Target, a bacterial DUF488 family protein: MSSRARTGEKARKRASTARKTSPQRRTLIRVKRAYDPPEAEDGIRILIDRLWPRGVTKAKLAADAWPRELTPSTALRKWYRHDAAQFPEFRRRYLAELAGHEEALAELRKLVRGKRATLVTATRALDCSHAQVLREVLAGKARAGSVRS

Starting binder, a 94-residue minibinder: GLIAVFRKFLREAGEAKTLKELEEDFLNIKDQFVDEVLESDEYTEEQVDDGEDVMNELIELFFEYEDATSQEELEELKRRLQREIRKFLRKQSQ

In silico complex, binder last:
């Protein structure tokens, strides 16, 4: 169930959008460790690690989606190897990889639109993790493919 | 290494008599995979990707059977785990 969970993705096409003209609506995306307890404020919980976190049950992680194709490639992960000094370059390369997965990214955007959402990762250093890069993309603060490969 | 980790679990899964034993064996194999494959530079990107993919398939099978209480359910889980591992091992033998 956790590999391709698709819940609530059936968007209602009933358009009552006549009064919604805000051009600056932002999706509220948070980043959290997989080992921290789920909270109601988390909203839609999305696991963005390639491998399921060690020692965490399905119930404890409470992930609503696990879009593995949106996680960094093996080559990029081995290159980065958690070297925070290289985070700016990791970010550029990961944005380029995301450009190859626009359909999956569009599905994720649809899932979180108008909702609270939390990207969940086992990574210890959240501030320099892939989760922050994906959060920026989902929040409209970065674009997939904004770096040269 | 990559092949040995999964061959070891293939054997252990066949020998496990309880779900708890099977889960403990699997946890050990996950740790070995991380230490010997993910932390190693010896494997191609495709080998690592394939190993992670099969590991995740096994994890999902354990989720599917997390409330299992019967011997029949245990044997079914074992058969499905072994099937996925054998499929992976065939791919690696190219």
């Amino acid at each position: 169930m956790s590999s391709r969970a698709r819940t609530g993705e059936k968007a209602r096409k009933r358009a009552s959008t006549a009064r919604k003209t805000s051009p600056q609506r932002r999706t509220l995306i948070r980043v959290k460790r997989a080992y921290d307890p789920p909270e109601a404020e988390d909203g839609i919980r999305i696991l963005i690690d390639r491998l399921w976190p060690r020692g965490v049950t399905k119930a404890k992680l409470a992930a609503d989606a696990w879009p593995r194709e949106l996680t960094p490639s093996t080559a990029l992960r081995k290159w980065y190897r958690h070297d925070a000094a290289q985070f700016p370059e990791f970010r550029r390369r990961y944005l380029a990889e995301l450009a190859g997965h626009e359909e999956a990214l569009a599905e994720l955007r649809k899932l979180v639109r108008g909702k609270r959402a939390t990207l969940v990762t086992a990574t210890r250093a959240l501030d320099c993790s892939h989760a922050q890069v994906l959060r920026e993309v989902l929040a409209g603060k970065a674009r997939a493919g904004s770096v040269r490969s | 290494g990559l092949i040995a980790v999964f061959r070891k679990f293939l054997r252990e899964a066949g020998e496990a008599k309880t779900l708890k034993e099977l889960e403990e064996d699997f946890l050990n194999i996950k740790d070995q995979f991380v230490d010997e494959v993910l932390e190693s530079d010896e494997y191609t990107e495709e080998q690592v990707d394939d190993g992670e993919d099969v590991m995740n398939e096994l994890i999902e099978l354990f989720f599917e059977y997390e409330d299992a209480t019967s011997q029949e359910e245990l044997e079914e889980l074992k058969r499905r785990l072994q099937r996925e591992i054998r499929k992976f091992l065939r791919k690696q033998s190219q």

The site is rich in positive charge. It includes a target loop running from Arg50 to Thr57, with Leu51 and Trp52 as its main hydrophobic residues, along with nearby Lys58, Trp66, Arg68 and the stretch from Thr74 to Arg81. The starting binder meets it mostly through helix 3, while binder Asp31 in helix 2 forms a salt bridge with target Arg54. All structures and effects on binding described here come from calculation, not experiment. Each trial makes replacements in the running best binder and is compared with it.

Trial 1 changes aspartate 41 to glutamate, in a binder loop that only grazes target Arg81. Predicted binding is essentially unchanged, and the starting design remains the running best. The longer side chain brushes target Lys78 and Arg81, apparently too lightly to matter.

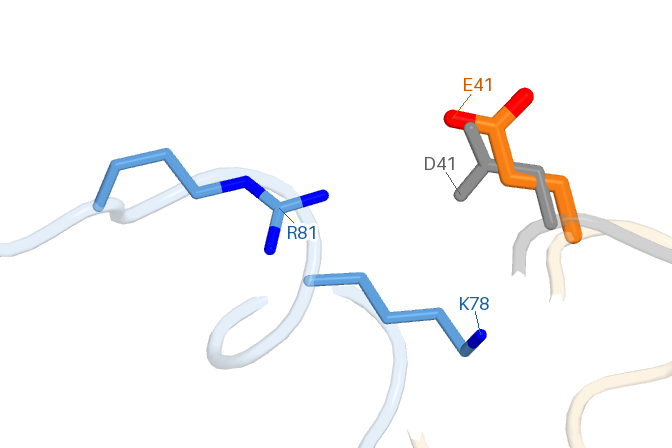
Aspartate 41 to glutamate near target Lys78 and Arg81, with the old side chain in gray, the new one in orange and target residues in blue. Throughout, dashed lines are the polar contacts of just the one model drawn; a bond that most other predictions lack is treated as absent in the text.

Trial 2 makes two replacements in helix 3: valine 48 to leucine and phenylalanine 63 to leucine. Val48 rests against target Thr74, and Phe63 against target Trp52 and Lys58. The variant ranks worse and is dropped. It cannot be placed reliably on the target, so its contacts are unknown. Both new residues are still hydrophobic, which suggests that shape matters at one or both positions.

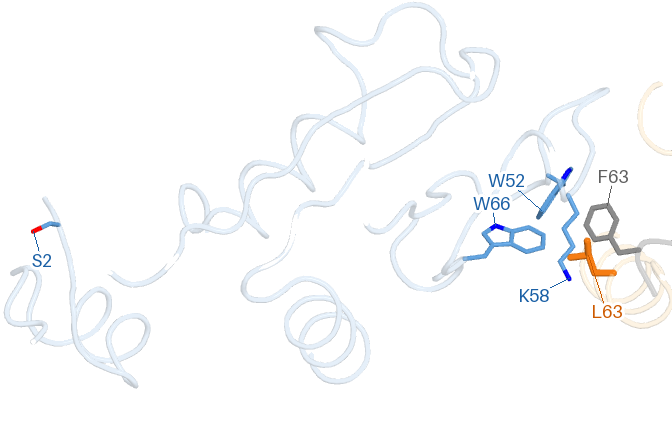
Phenylalanine 63 to leucine, with target Trp52, Lys58 and Trp66.

Trial 3 changes isoleucine 59 to threonine in helix 3, where the isoleucine makes only glancing contact with target Leu51 and Trp52. The calculation favors this replacement, and the variant becomes the running best. Thr59 sits against target Trp52 and Trp66, and binder Glu52 gains contact with target Leu51. Threonine keeps isoleucine's branched shape but is smaller and more polar, which may let the helix settle more comfortably against the loop.

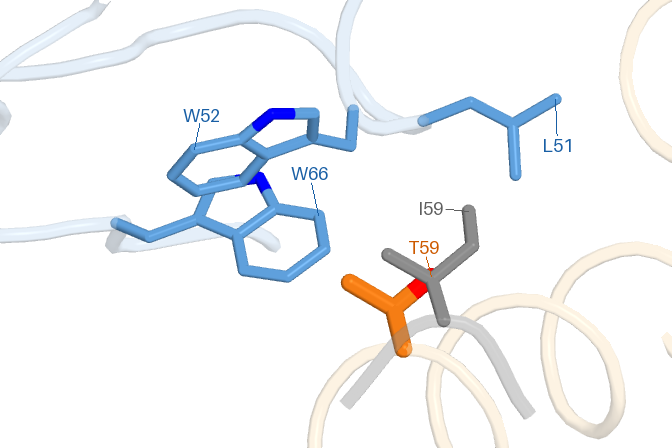
Isoleucine 59 to threonine, with target Leu51, Trp52 and Trp66.

Trial 4 changes phenylalanine 63 to aspartate. In the running best, the ring lies against target Trp52, Lys58 and Trp66. Predicted binding is far weaker, and Phe63 stays. No dependable model of the complex emerges. A short carboxylate probably cannot replace a broad nonpolar surface beside the tryptophans, even with a lysine nearby to complement its charge.

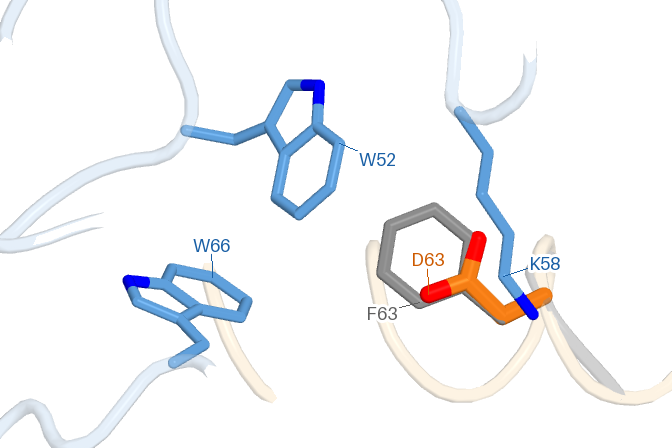
Phenylalanine 63 to aspartate, overlaid on the earlier design's pose, with target Trp52, Lys58 and Trp66.

Trial 5 combines glutamate 45 to aspartate in helix 3 with glutamine 92 to isoleucine in helix 4. Glu45 touches target Thr74 and Ala75 and hydrogen-bonds to the Ala75 backbone, whereas Gln92 has no lasting contact. The result is a better predicted binder, and both replacements are carried forward. Asp45 still touches Thr74 and Ala75 but exchanges the hydrogen bond for a salt bridge with target Lys78, which also gains a hydrogen bond to the backbone of binder Tyr43. Ile92 stays clear of the target. The shorter acid is the likelier contributor, although the two replacements are not tested separately.

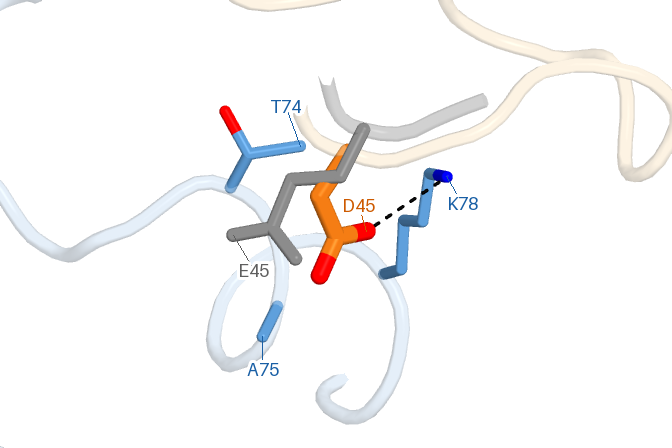
Glutamate 45 to aspartate, with target Thr74, Ala75 and Lys78.

Trial 6 changes isoleucine 3 to leucine at a helix 1 position that does not engage the target. The ranking hardly moves, and Ile3 is retained. Leucine makes no stable contact either, as might be expected of a conservative exchange away from the interface.

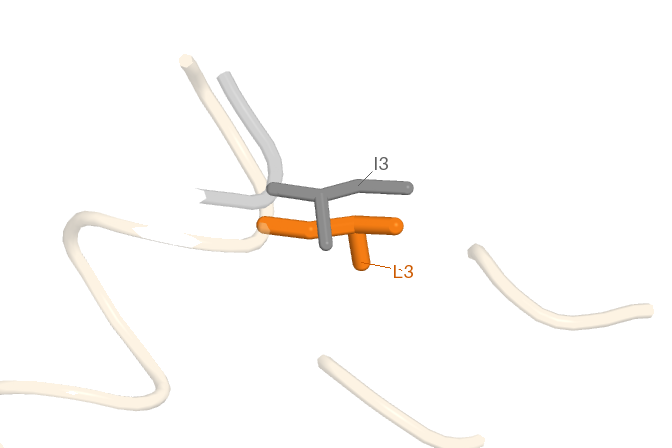
Isoleucine 3 to leucine, with no target residue close enough to show.

Trial 7 pairs phenylalanine 33 to leucine in helix 2 with glutamate 52 to aspartate in helix 3. Phe33 leans on target Leu51, while Glu52 touches target Arg50 and Leu51 and forms salt bridges with Arg50 and Arg77. The pair is disfavored by the calculation and discarded. Asp52 preserves the glutamate's contacts, but Leu33 no longer holds on to Leu51. Elsewhere, binder Leu27 gains contact with target Arg54 and binder Asn56 with target Leu51, while binder Glu60 loses its salt bridge to target Arg68. Lost packing at position 33 is a plausible cost, though the shorter acid may share responsibility.

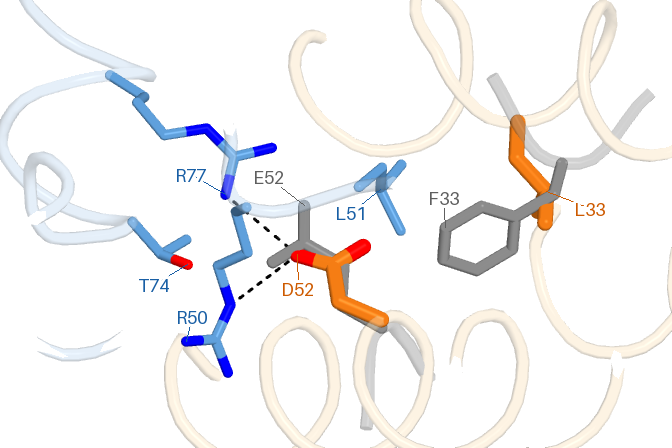
Glutamate 52 to aspartate and phenylalanine 33 to leucine, with target Arg50, Leu51, Thr74 and Arg77.

Trial 8 changes aspartate 53 to glycine, at a helix 3 position that forms a salt bridge with target Arg50. This variant is a poorer predicted binder, so Asp53 is kept. Glycine makes no persistent contact. The missing charge pair is the simplest explanation, and glycine's flexibility may also loosen the helix.

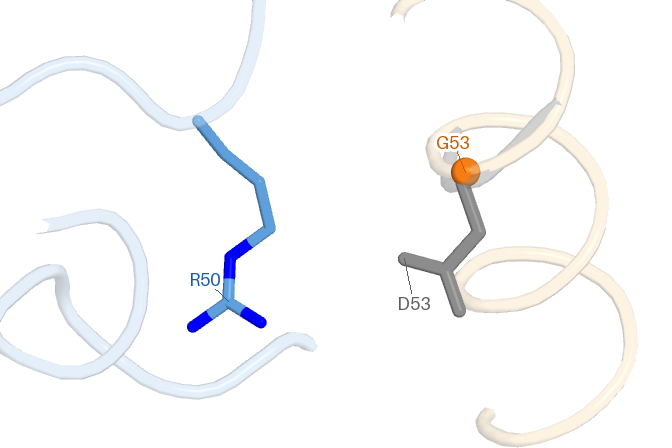
Aspartate 53 to glycine, with target Arg50.

Trial 9 brings together phenylalanine 33 to tyrosine and phenylalanine 63 to leucine. The first ring contacts target Leu51, and the second target Trp52 and Lys58. Predicted binding is weaker, and neither replacement is adopted. Leu63 reaches the same partners as before, but Tyr33 loses its contact with Leu51. The added hydroxyl may fit poorly at position 33, or leucine may offer too little surface at position 63; the trial cannot distinguish these.

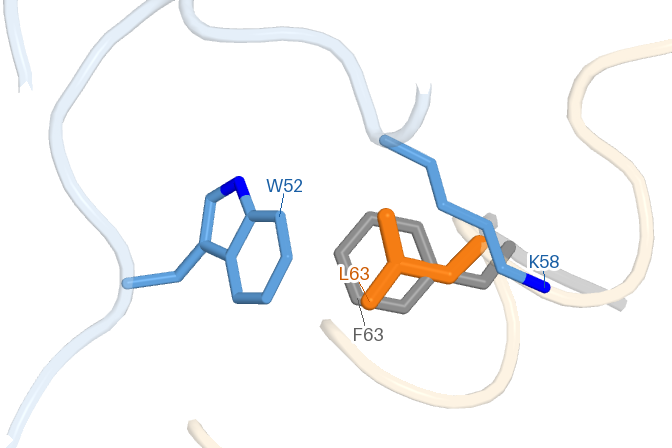
Phenylalanine 63 to leucine, with target Trp52 and Lys58.

Trial 10 changes tyrosine 43 to isoleucine, in the binder loop whose backbone hydrogen-bonds to target Lys78. The calculation shows no clear preference, leaving Tyr43 in place. Ile43 makes the same bond, presumably because it does not depend on the side chain. Binder Leu27 gains contact with target Arg54, and binder Asn56 with target Leu51 and the Trp52 backbone, without evident benefit.

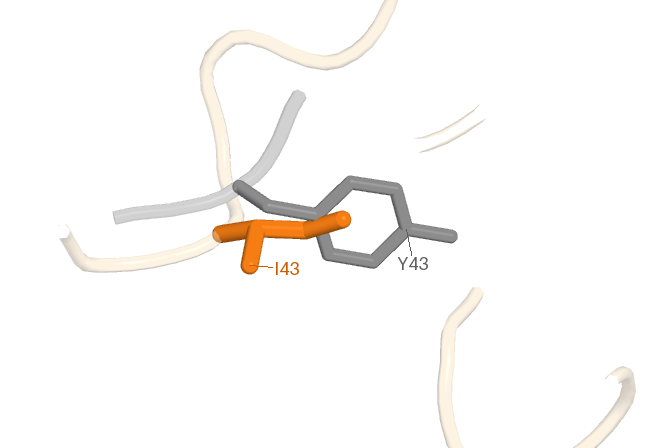
Tyrosine 43 to isoleucine, with no target residue near enough to be drawn.

Trial 11 combines leucine 38 to isoleucine in helix 2 with asparagine 56 to histidine in helix 3. Leu38 just skims target Leu51, while Asn56 hydrogen-bonds to the backbone of target Arg50 and lies against Trp66 and Arg68. The variant ranks about level with the running best, which is retained. His56 keeps the packing but loses the hydrogen bond, and the Ile38 backbone gains one with target Arg81. Target Arg68 switches its salt bridge from binder Glu60 to Asp53. These gains and losses may roughly cancel.

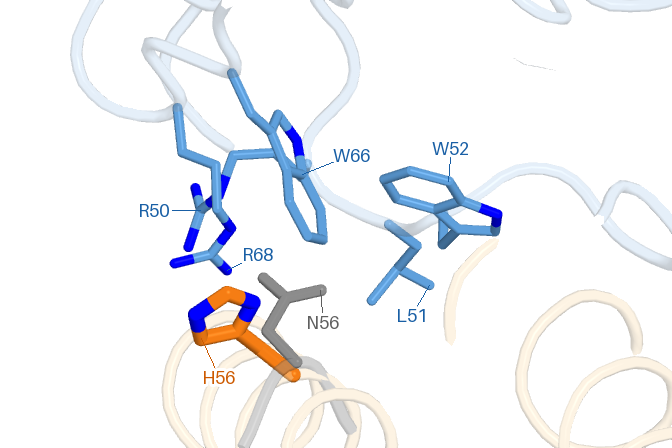
Asparagine 56 to histidine, with target Arg50, Leu51, Trp52, Trp66 and Arg68.

Trial 12 changes glutamate 52 to glutamine. The glutamate touches target Arg50 and Leu51 and pairs its charge with Arg50 and Arg77. The variant ranks worse, and Glu52 stays. Glutamine, nearly identical in size, preserves the packing but forms neither salt bridge, which points to the negative charge as an important part of this residue's contribution.

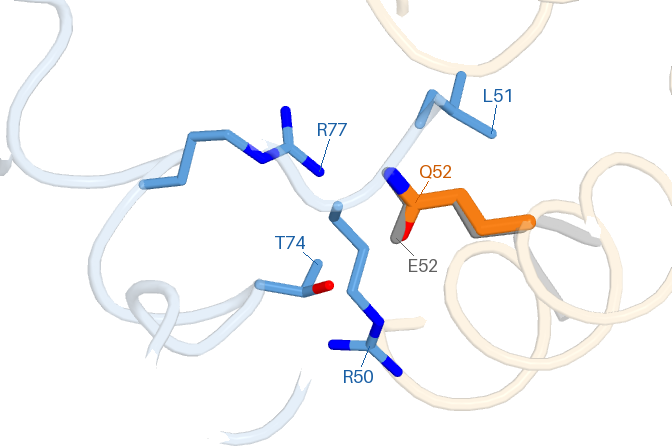
Glutamate 52 to glutamine, with target Arg50, Leu51, Thr74 and Arg77.

Trial 13 changes threonine 59 to isoleucine, restoring the starting residue at a position now resting on target Trp52. The calculation disfavors the reversal, so threonine is kept. Isoleucine also lies against Trp52, and the contacts alone do not explain the difference. The result nevertheless agrees with trial 3 in preferring the smaller, more polar residue.

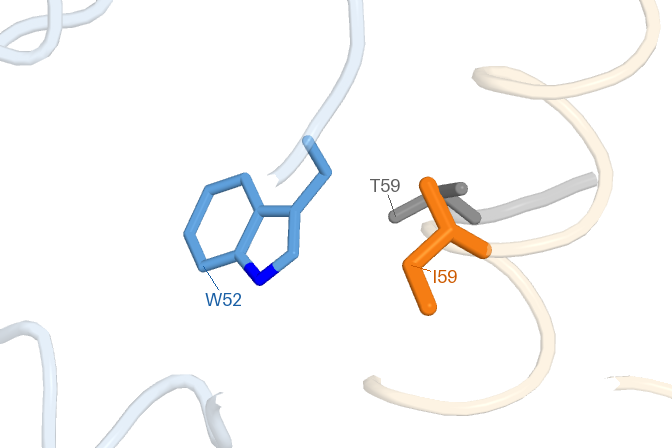
Threonine 59 to isoleucine, with target Trp52.

Trial 14 pairs aspartate 45 to glutamate with phenylalanine 63 to tyrosine. Asp45 touches target Thr74 and Ala75 and forms a salt bridge with Lys78, while Phe63 contacts target Trp52 and Lys58. This is a much poorer predicted binder and is set aside. Its position on the target is too uncertain for contacts to be read. Glu45 was compatible with a bound model in the starting design, which casts some suspicion on the tyrosine or the combination without settling the matter.

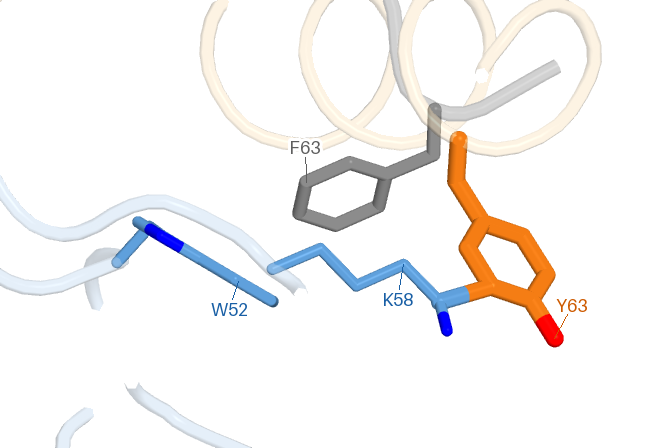
Phenylalanine 63 to tyrosine, with target Trp52 and Lys58.

Trial 15 combines alanine 13 to valine in helix 1 with lysine 30 to tyrosine in helix 2. Ala13 has no regular contact with the target, and Lys30 hydrogen-bonds to the backbone of target Trp52. Predicted binding is far stronger, and the variant becomes the running best. Tyr30 keeps that bond, adds one to the backbone of target Arg54, and lies against Leu51 and Arg54. Binder Leu27, Asp49 and Met55 also gain packing against target Arg54, Arg50 and Leu51, respectively. Tyrosine plausibly suits this spot because its ring can cover the loop and its hydroxyl can bond to the backbone, without placing a positive charge beside an arginine. Val13 remains out of contact, but an indirect contribution cannot be excluded.

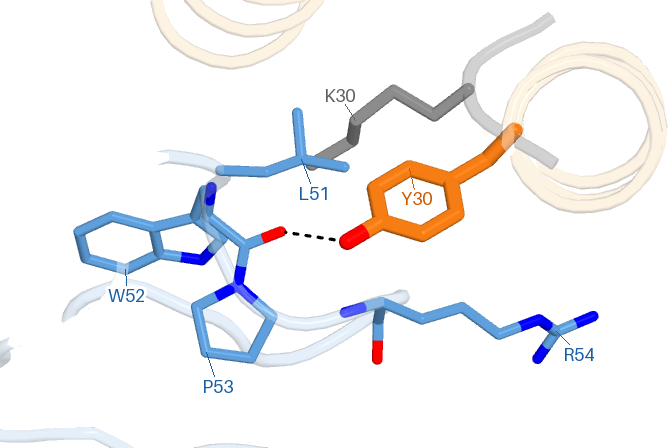
Lysine 30 to tyrosine, with target Leu51, Trp52, Pro53 and Arg54.

Trial 16 changes phenylalanine 33 to methionine and, in helix 3, aspartate 49 to methionine. Phe33 contacts target Leu51. Asp49 engages target Arg50 through packing, a salt bridge and a hydrogen bond from its own backbone, and also hydrogen-bonds to target Thr74. The variant ranks worse and is not kept. Met49 touches Arg50 and Thr74 but makes none of the polar interactions, and Met33 loses contact with Leu51. Either loss could account for the decline.

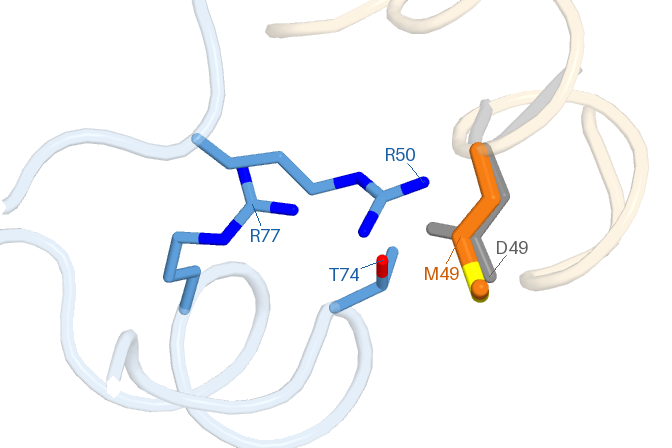
Aspartate 49 to methionine, with target Arg50, Thr74 and Arg77.

Trial 17 couples valine 48 to asparagine with phenylalanine 63 to tyrosine. Val48 sits against target Thr74, and Phe63 now against target Trp52, Thr57 and Lys58. The calculation disfavors the pair, and the running best stands. Asn48 still touches Thr74. Tyr63 keeps the ring's partners, adds target Val56, and hydrogen-bonds to Trp52 and the Val56 backbone, but binder Asp45 loses its salt bridge with target Lys78. The new bonds may not repay that loss or the cost of removing water from the added polar groups.

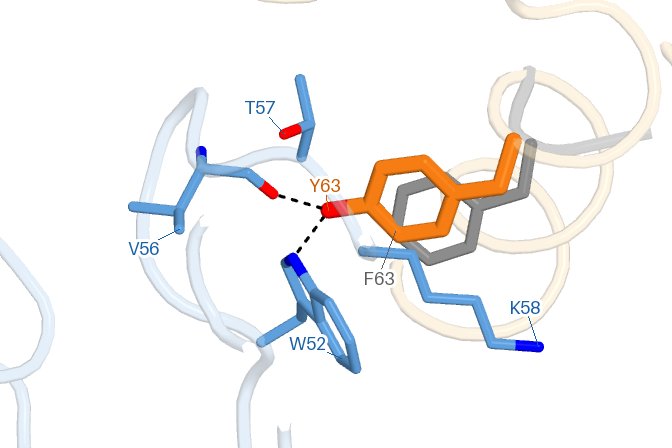
Phenylalanine 63 to tyrosine, with target Trp52, Val56, Thr57 and Lys58.

Trial 18 combines glutamate 52 to lysine with phenylalanine 63 to leucine. Glu52 contacts target Leu51 and forms salt bridges with Arg50 and Arg77, while Phe63 rests on target Trp52, Thr57 and Lys58. Predicted binding is much weaker, and both replacements are discarded. The calculation finds no convincing bound arrangement. A lysine facing these arginines should be repelled, consistent with the cost of neutralizing the position in trial 12, but Leu63 may contribute too.

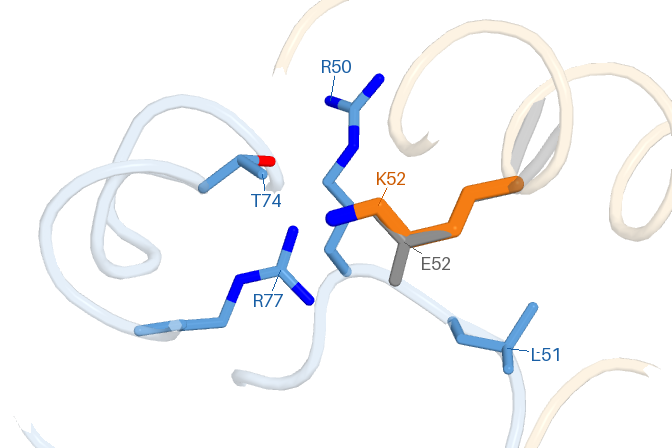
Glutamate 52 to lysine, overlaid on the earlier design's pose, with target Arg50, Leu51, Thr74 and Arg77.

The best design overall comes from trial 15. It carries Val13, Tyr30, Asp45, Thr59 and Ile92, ranks far better than the start, and has a confidently predicted interface.

Final binder: GLIAVFRKFLREVGEAKTLKELEEDFLNIYDQFVDEVLESDEYTDEQVDDGEDVMNELTELFFEYEDATSQEELEELKRRLQREIRKFLRKISQ

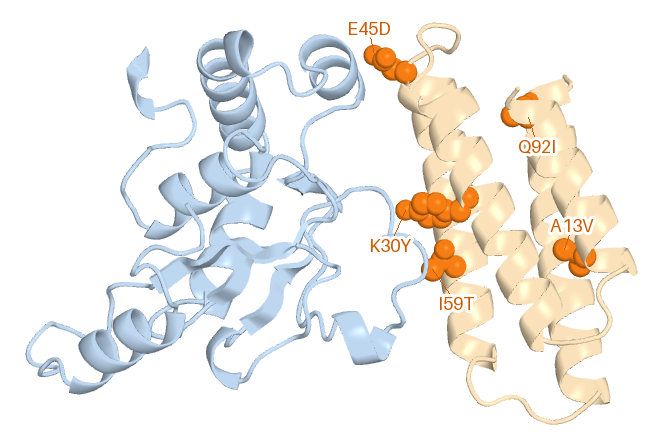
The final complex, with the target in pale blue, the binder in pale orange and side chains that differ from the start as orange spheres.

The predictions favor a binder that meets this target's basic residues with acids and covers its Leu51–Trp52 loop with well-fitted, largely nonpolar side chains. Among the acids, single replacements support binder Glu52, facing target Arg50 and Arg77, and binder Asp53, facing Arg50. Paired replacements give less direct support to binder Asp49, near target Arg50 and Thr74, and Asp45, near Lys78. Binder Asp31, Asp41 and Glu60 form further salt bridges with target Arg54, Arg81 and Arg68 in the final model, although their necessity is not established.

Along the loop, the favored binder residues are a phenylalanine at 63 and a small threonine at 59, both against target Trp52, and probably a tyrosine at 30 to combine packing with bonds to the target backbone. Binder Phe33 on target Leu51 and Val48 on target Thr74 also appear worth keeping, since every variant altering them ranks worse, though always alongside another replacement.

The calculations argue against removing the negative charge at binder position 52 or 53, restoring isoleucine at 59, or putting an acid at 63. Leucine and tyrosine at 63 appear only in disfavored pairs. The replacements tried at positions 3, 41 and 43 make little predicted difference, and added contacts do not by themselves guarantee a better predicted binder.